The starting design is a nanobody against the sulfur carrier subunit of molybdopterin synthase from Streptomyces sp. I6. It sits with its framework against one helical patch and its CDRs over a neighboring helix and loops. Everything said here about structures and binding comes from computed predictions, not measurements.

Target: MIMGTDVQVLYFGILREMYVQAREEHFSLASGATVADLVERIGERHPPFVPIRERIRIAVNEEFAASGHVLSTGDTVALIPRSPEDRTATAS

Starting design: EVQLVESGGGLVQAGGSLRLSCAASGSISSNNIYGWYRQAPGKQRVVVASILDGGDGYYSNSVKGRFTISRDNAKNTVYLQMNSLKPEDTAVYYCWLLQDDDTYYWGQGTQVTVSS

Predicted complex (target, then binder):
Amino acid sequence: MIMGTDVQVLYFGILREMYVQAREEHFSLASGATVADLVERIGERHPPFVPIRERIRIAVNEEFAASGHVLSTGDTVALIPRSPEDRTATAS
Amino acid sequence: EVQLVESGGGLVQAGGSLRLSCAASGSISSNNIYGWYRQAPGKQRVVVASILDGGDGYYSNSVKGRFTISRDNAKNTVYLQMNSLKPEDTAVYYCWLLQDDDTYYWGQGTQVTVSS
């Protein structure tokens, strides 16, 4: 069994702006890791993300993917907030 | 429509404490998420704490162990207890709310200044 799955993660919207403060990150995962496993690793690296992890859409190589999707080395995984352009309340 | 109003900021010496409050009004959904982010001059904004409806709090590494987020659902109010303050904590602090329809709201912010 070949160890490890290496993926690149791209962050959009408030994830890029406030949670990760980066456009992209690299993750090394166990062989056979899924999107769900990646999301767990992102929450470990960025704990304030944990409450909103189910409020995002995930695409692998530009195709939306379910949490059980198995990742391959070289995959690009995009994390896209469901509300990509949130706003303040008018008075605030 | 939701309004968020922060209070409790101010000037404090390093090692001191402050407690921020954020009162939310309007149509507040169930299953919501509150949090605090801060922005220092010339820096990117960053979420420092978030809290689930059930009361579990999550913290950035920079504030973990020093800050405590809490909420009073009956008052639609979220709090940030900030202990052992450092000059690096100087920023405008904003509360935010994520509703169950994925709409985010932000307050006007409250200034926290920590002198050395």
């Amino acid at each position: 069994m070949i160890m490890g799955t290496d993926v690149q993660v791209l962050y959009f919207g408030i994830l890029r702006e406030m949670y990760v403060q980066a456009r992209e990150e690299h993750f090394s995962l166990a062989s056979g890791a899924t999107v769900a496993d990646l999301v767990e690793r992102i929450g470990e690296r960025h704990p304030p993300f944990v409450p909103i992890r189910e409020r995002i859409r995930i695409a692998v190589n530009e195709e939306f993917a379910a949490s059980g999707h198995v990742l391959s080395t070289g995959d690009t995984v995009a994390l896209i907030p469901r509300s990509p352009e949130d706003r303040t309340a008018t008075a605030s | 429509e939701v309004q968020l109003v922060e209070s409790g900021g101010g000037l404090v010496q390093a090692g001191g404490s402050l407690r921020l409050s954020c009162a939310a009004s309007g149509s507040i959904s169930s299953n919501n998420i509150y949090g605090w982010y801060r922005q220092a001059p010339g820096k990117q904004r960053v979420v420092v704490a978030s809290i689930l409806d059930g009361g579990d709090g999550y913290y950035s590494n920079s504030v973990k162990g020093r800050f405590t987020i809490s909420r009073d659902n009956a008052k639609n109010t979220v709090y940030l207890q900030m202990n052992s303050l450092k000059p690096e904590d100087t920023a405008v602090y904003y509360c935010w709310l994520l509703q169950d329809d994925d709409t985010y709201y932000w307050g006007q912010g409250t200034q926290v200044t920590v002198s050395s």

Numbering runs sequentially along each chain, without an antibody scheme. The binder's Tyr37, Arg45, Val47 and Trp106 surround the target's Met18, while its Ile33, Leu52 and Tyr58 cover the target's Pro51. In CDR3, Leu98, Gln99 and Asp102 engage the target's Arg55.

## Mutant 1

Tyrosine in place of Asp100, serine in place of Asp102 and arginine in place of Thr103 make the design far less likely to bind, by the model. No reliable pose emerges. Asp100 and Thr103 only graze the target, but Asp102 forms a salt bridge with its Arg55. Removing that bridge and adding positive charge near the target's arginines plausibly hurts.

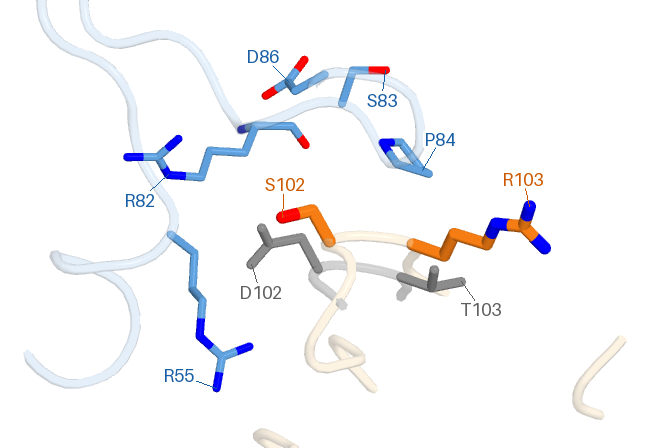
Serine in place of Asp102 and arginine in place of Thr103 near the target's Arg55, Arg82 and Ser83, with old side chains gray, new ones orange and target residues blue. Only one of the repeated predictions is pictured each time, with dashes for its possible hydrogen bonds; the discussion ignores those that don't recur across predictions.

## Mutant 2

With phenylalanine in place of Trp96 and glutamate in place of Asp100, the design is expected to be a stronger binder. The pose shifts. Where Trp96 brushed the target's Tyr19, Phe96 packs against its Met18, and Glu100 gains a backbone hydrogen bond to its Arg87. Either could help, and both carry forward in the new best design so far.

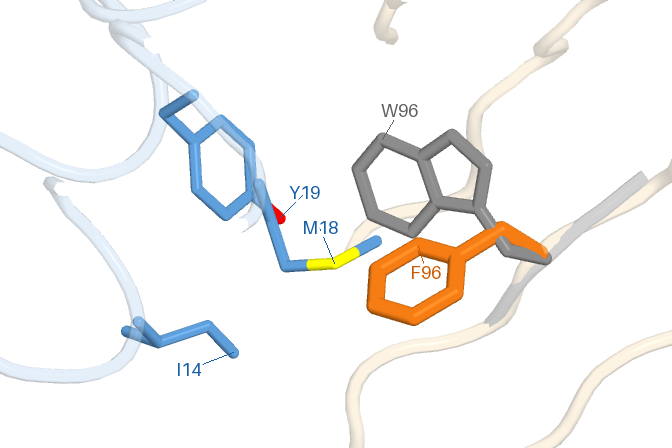
Phenylalanine in place of Trp96 by the target's Ile14, Met18 and Tyr19, with the old binder laid onto the new pose.

## Mutant 3

Aspartate in place of both Leu52 and Glu100 gives what is expected to be a much weaker binder. The model cannot place it confidently. Leu52 had rested on the target's Pro51, and Glu100 had bonded to its Arg87. The starting design docks with Asp100, so that residue alone seems an incomplete explanation.

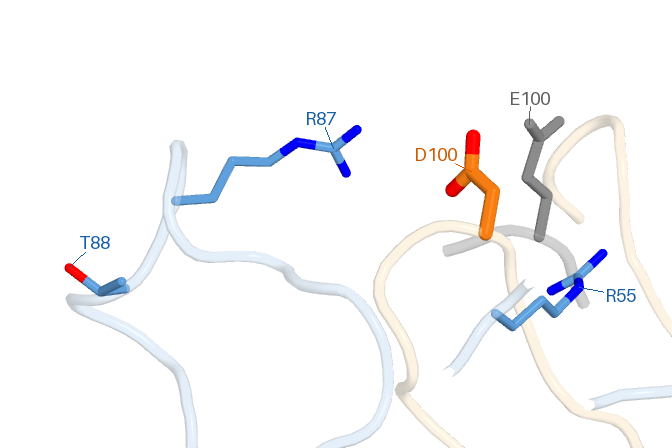
Aspartate in place of Glu100 near the target's Arg55, Arg87 and Thr88.

## Mutant 4

This mutant has aspartate in place of Leu52, tryptophan in place of Phe96 and valine in place of Thr103. By the model, it is much less likely to bind. It finds no dependable pose. Two residues that lay against the target's Pro51 and Met18 change together, while Thr103 had no steady contact, so the cause is unresolved.

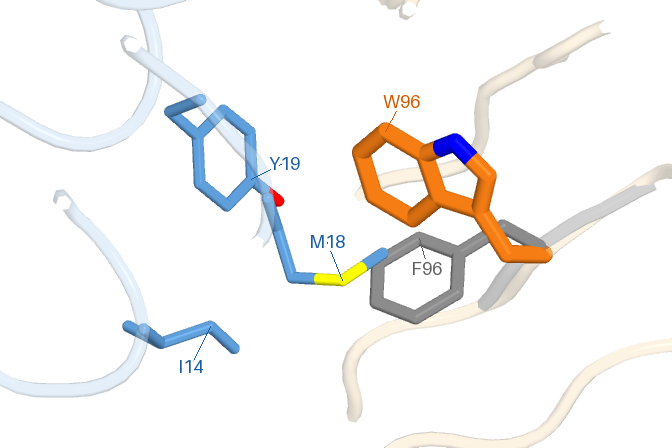
Tryptophan in place of Phe96, laid onto the earlier pose beside the target's Ile14, Met18 and Tyr19.

## Mutant 5

Put glycine in place of Tyr58 and methionine in place of Tyr104, and a far weaker binder is expected. Tyr58 spreads over the target's Pro47, Val50 and Pro51, whereas glycine only skims that patch, and the pose shifts. Position 104 grazes the target's Ile14 either way, so losing the ring at 58 is the likelier cause.

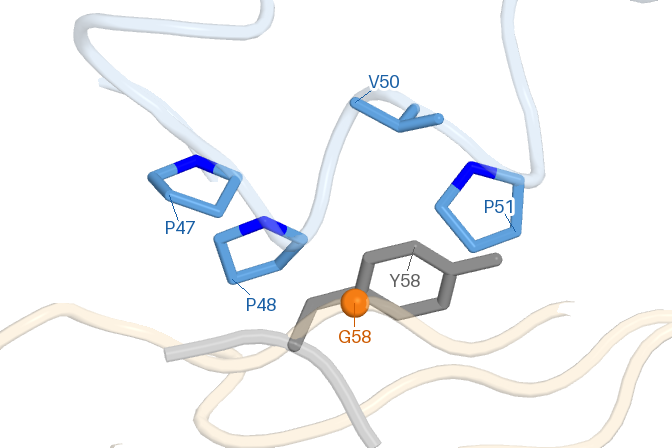
Glycine in place of Tyr58, facing the target's Pro47, Pro48, Val50 and Pro51.

## Mutant 6

Phenylalanine in place of both Leu52 and Tyr104 leaves the design far less likely to bind, by the model. No convincing complex forms. A rigid ring at 52 may crowd the target's Pro51. Position 104, only lightly touching the target's Ile14, loses its hydroxyl, and the two effects cannot be separated.

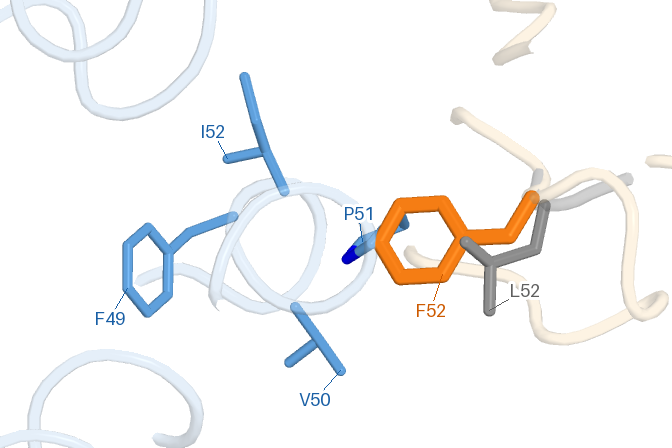
Phenylalanine in place of Leu52, laid onto the earlier pose near the target's Val50, Pro51 and Ile52.

## Mutant 7

Here we have leucine in place of Ile33, arginine in place of Tyr58 and tyrosine in place of Asp101. The expected result is a much weaker binder. It docks differently: position 33 leaves the target's Pro51 and Ile52 for Arg55, and Arg58 moves to the target's Met18, Tyr19 and Pro48. Position 101 loses its faint contact with the target's Pro84. Giving up the nonpolar cover over Pro51 probably costs most.

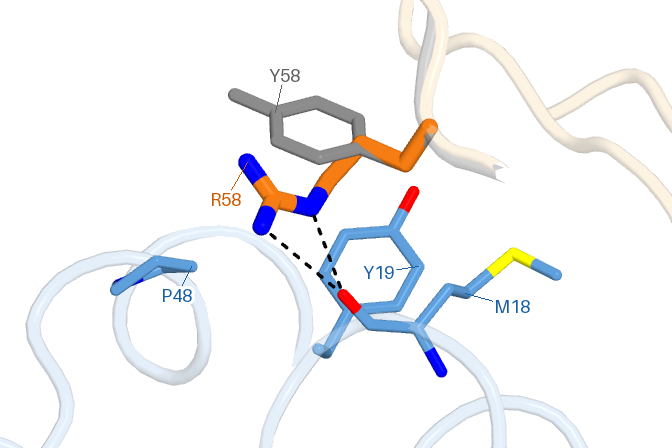
Arginine in place of Tyr58 by the target's Met18, Tyr19 and Pro48, with the old binder laid onto the new pose.

## Mutant 8

Aspartate in place of Gln99 and valine in place of Thr103 make the design more likely to bind, by the model. Position 99 keeps its backbone hydrogen bond to the target's Arg55, and the added negative charge may suit this basic region. Val103 leans on the target's Arg87, where threonine had no steady contact. The pose shifts, bringing the binder's Ile33 against Arg55 too. Both mutations join the best design so far.

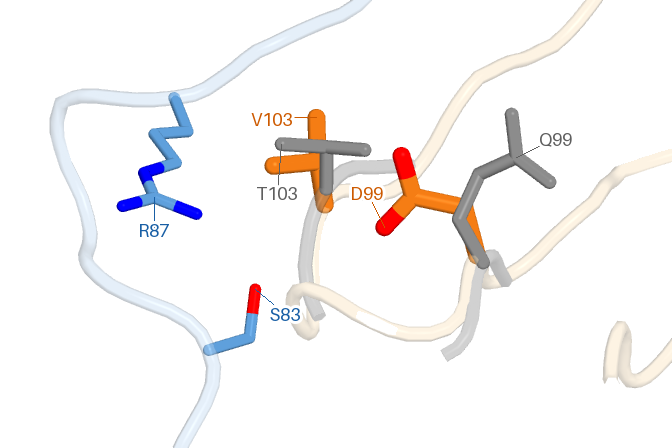
Aspartate in place of Gln99 and valine in place of Thr103, with the target's Ser83 and Arg87 and the old binder laid onto the new pose.

## Mutant 9

With arginine in place of Tyr34, aspartate in place of Leu52 and glutamate in place of Asp56, a stronger binder is expected. Positions 34 and 56 have no steady target contact before or after. Asp52 sits against the target's Pro51, which leucine only grazed by this stage. The binder's Trp106 gains the target's Ile14 and Met18, while Asn31 loses its bond to Arg55.

Asp52 also appears in mutants 3 and 4, so its effect apparently depends on the surrounding residues. All three mutations carry forward.

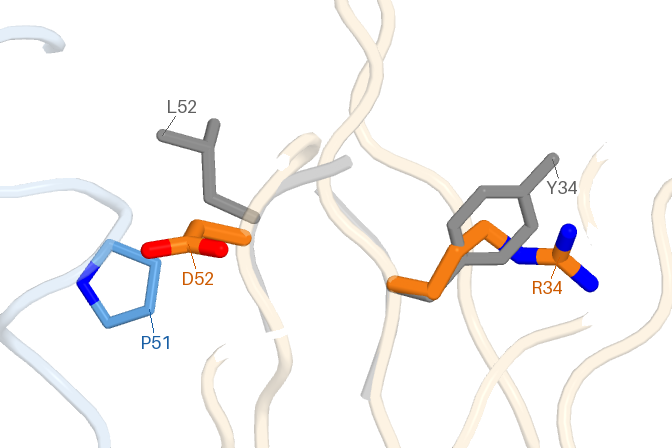
Aspartate in place of Leu52 and arginine in place of Tyr34, with the target's Pro51.

## Mutant 10

Lysine in place of Ser50 and valine in place of Ile51 yield a design that is, by the model, much less likely to bind. Its pose is undetermined. The small Ser50 fits against the target's Pro48 and Pro51 and hydrogen-bonds to the Pro48 backbone, so a long, charged lysine probably lacks room. The binder's Ile51 had hardly any contact.

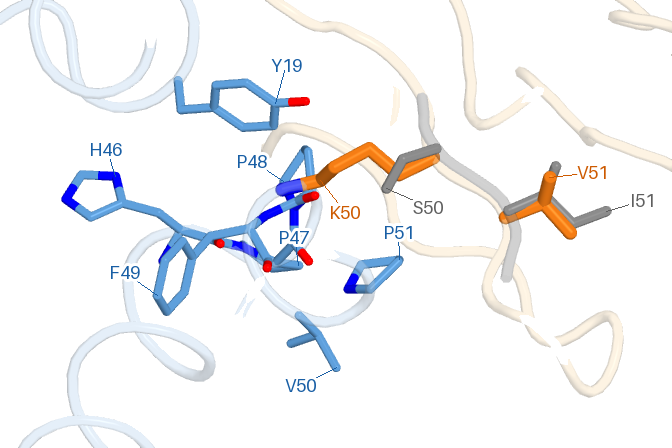
Lysine in place of Ser50 and valine in place of Ile51, laid onto the earlier pose near the target's Tyr19, Pro48 and Pro51.

## Mutant 11

Glutamine in place of Asn31 and methionine in place of Tyr58 are expected to give a weaker binder. Position 31 loses a marginal contact with the target's Arg55. Met58 covers the same target residues as tyrosine, though perhaps less snugly than a flat ring. The binder's Ile33 also comes away from the target's Pro51, Ile52 and Arg55.

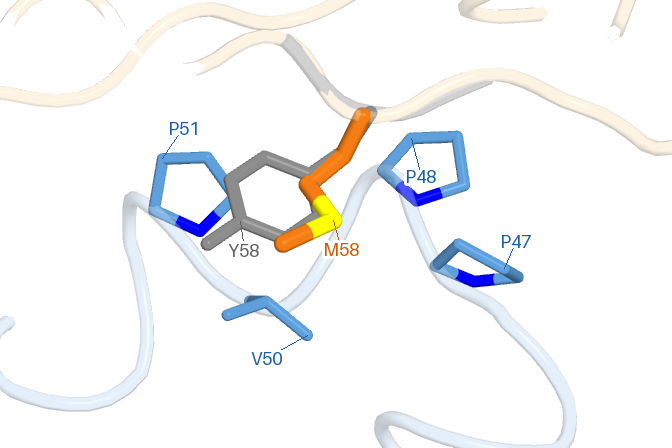
Methionine in place of Tyr58 against the target's Pro47, Val50 and Pro51.

## Mutant 12

A design with leucine in place of Phe96 and phenylalanine in place of Tyr105 is far less likely to bind, by the model. Position 96 loses its light touch on the target's Tyr19, and 105 starts to brush its Arg87. Those changes explain little, but the binder's Ile33 again loses its packing, which may matter more.

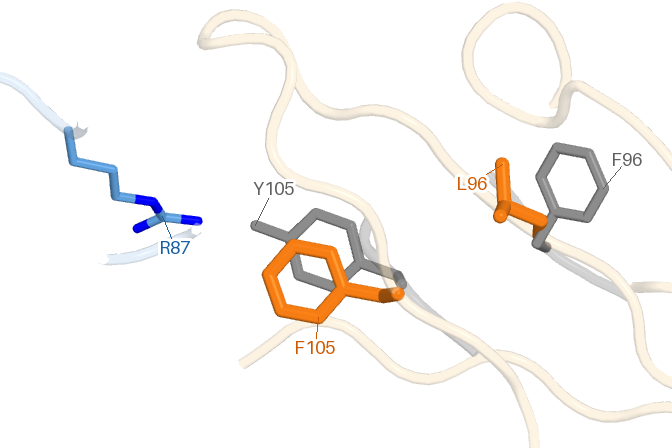
Phenylalanine in place of Tyr105 and leucine in place of Phe96, with the target's Arg87 and the old binder laid onto the new pose.

## Mutant 13

Take tryptophan in place of Glu100 and leucine in place of Asp102, and the design is expected to be a much weaker binder. Both newcomers lie against the target's Arg55, and Leu102 also reaches its Ile52 and Pro81. But Asp102's salt bridge to Arg55 and backbone bond to the target's Ser83 disappear. Nonpolar bulk seems a poor substitute for charge pairing here.

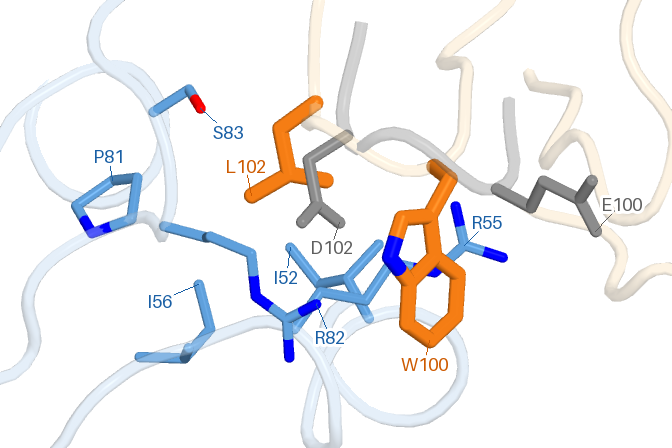
Leucine in place of Asp102 and tryptophan in place of Glu100 near the target's Ile52, Arg55 and Pro81.

## Mutant 14

Glutamate in place of Leu98 and histidine in place of Glu100 make the design much less likely to bind, by the model. No pose is trustworthy. Leu98 had nestled against the target's Ile52 and Arg55, while Glu100 only grazed Arg55. Burying a carboxylate beside an isoleucine is probably costly, even with an arginine nearby.

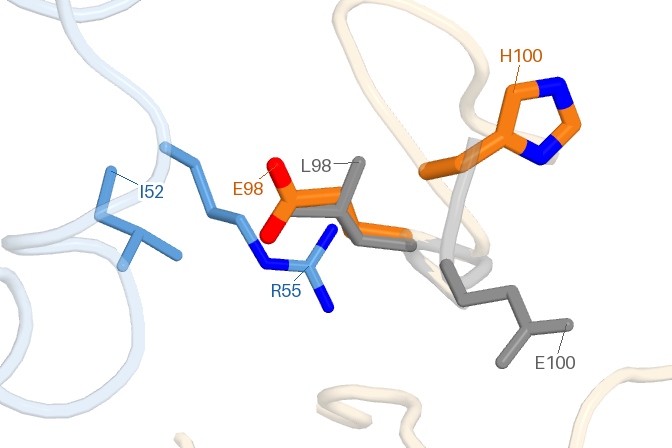
Glutamate in place of Leu98 and histidine in place of Glu100, laid onto the earlier pose by the target's Ile52 and Arg55.

## Mutant 15

With valine in place of Ile51 and leucine in place of Tyr104, the expectation is a weaker binder. The binder's position 51 remains peripheral. Leu104 still meets the target's Ile14 but loses tyrosine's contact with Ser83 and hydrogen bond to Tyr19, and the binder's Trp106 loses its packing. That points to position 104.

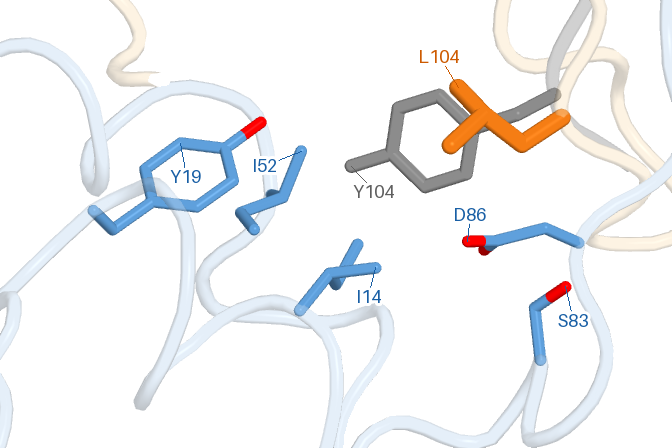
Leucine in place of Tyr104 among the target's Ile14, Tyr19 and Ser83.

## Mutant 16

Tryptophan in place of Phe96 and asparagine in place of Asp99 leave the design about as likely to bind, by the model. The larger ring packs against the target's Met18 and Tyr19, and Asn99 retains the backbone bond to its Arg55. Both swaps may be neutral, or they may offset each other. Neither is kept.

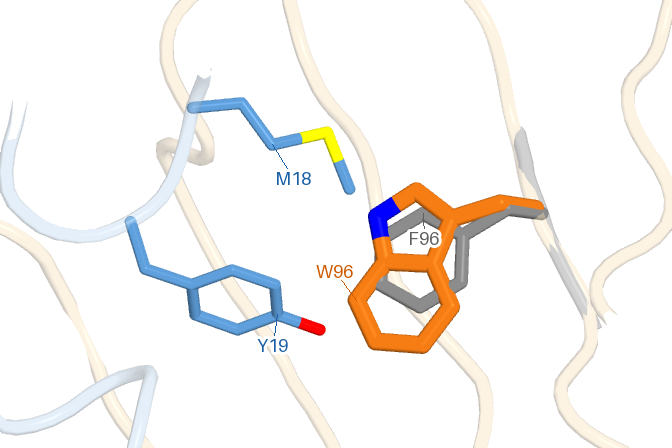
Tryptophan in place of Phe96 against the target's Met18 and Tyr19.

## What the target wants

The best design overall is mutant 9, which combines Arg34, Asp52, Glu56, Phe96, Asp99, Glu100 and Val103. It is expected to be a much stronger binder than the starting design, and its interface is confidently predicted.

Final design: EVQLVESGGGLVQAGGSLRLSCAASGSISSNNIRGWYRQAPGKQRVVVASIDDGGEGYYSNSVKGRFTISRDNAKNTVYLQMNSLKPEDTAVYYCFLLDEDDVYYWGQGTQVTVSS

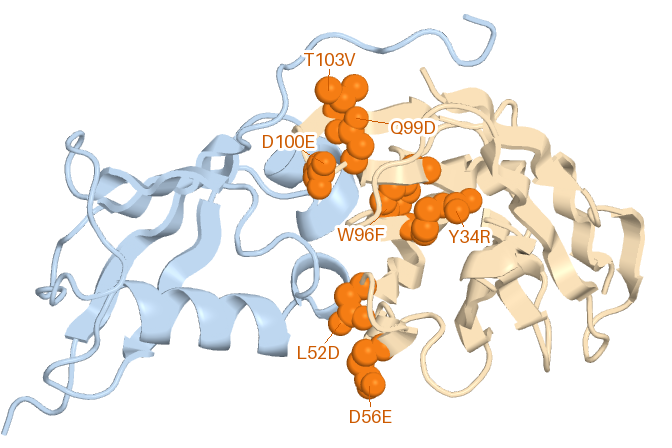
The final complex, with the target pale blue, the binder pale orange and side chains that differ from the start as orange spheres.

The predictions favor covering three target patches, though mutations always came in groups, so individual preferences are inferences. Around the target's Met18 and Tyr19, keep the binder's framework Tyr37, Arg45, Val47 and Trp106, an aromatic ring at 96, and tyrosine at 104 for its ring and hydroxyl. Over the target's Pro47 to Ile52, keep the binder's nonpolar Ile33 and Leu98, a small hydrogen-bonding serine at 50 and tyrosine at 58. Toward the target's Arg55 and Arg82, the predictions favor an acidic CDR3, above all Asp102.

They argue against bulk at binder positions 50 and 52, charge at 98, removing the ring at 58, and trading the CDR3 salt bridge for nonpolar packing.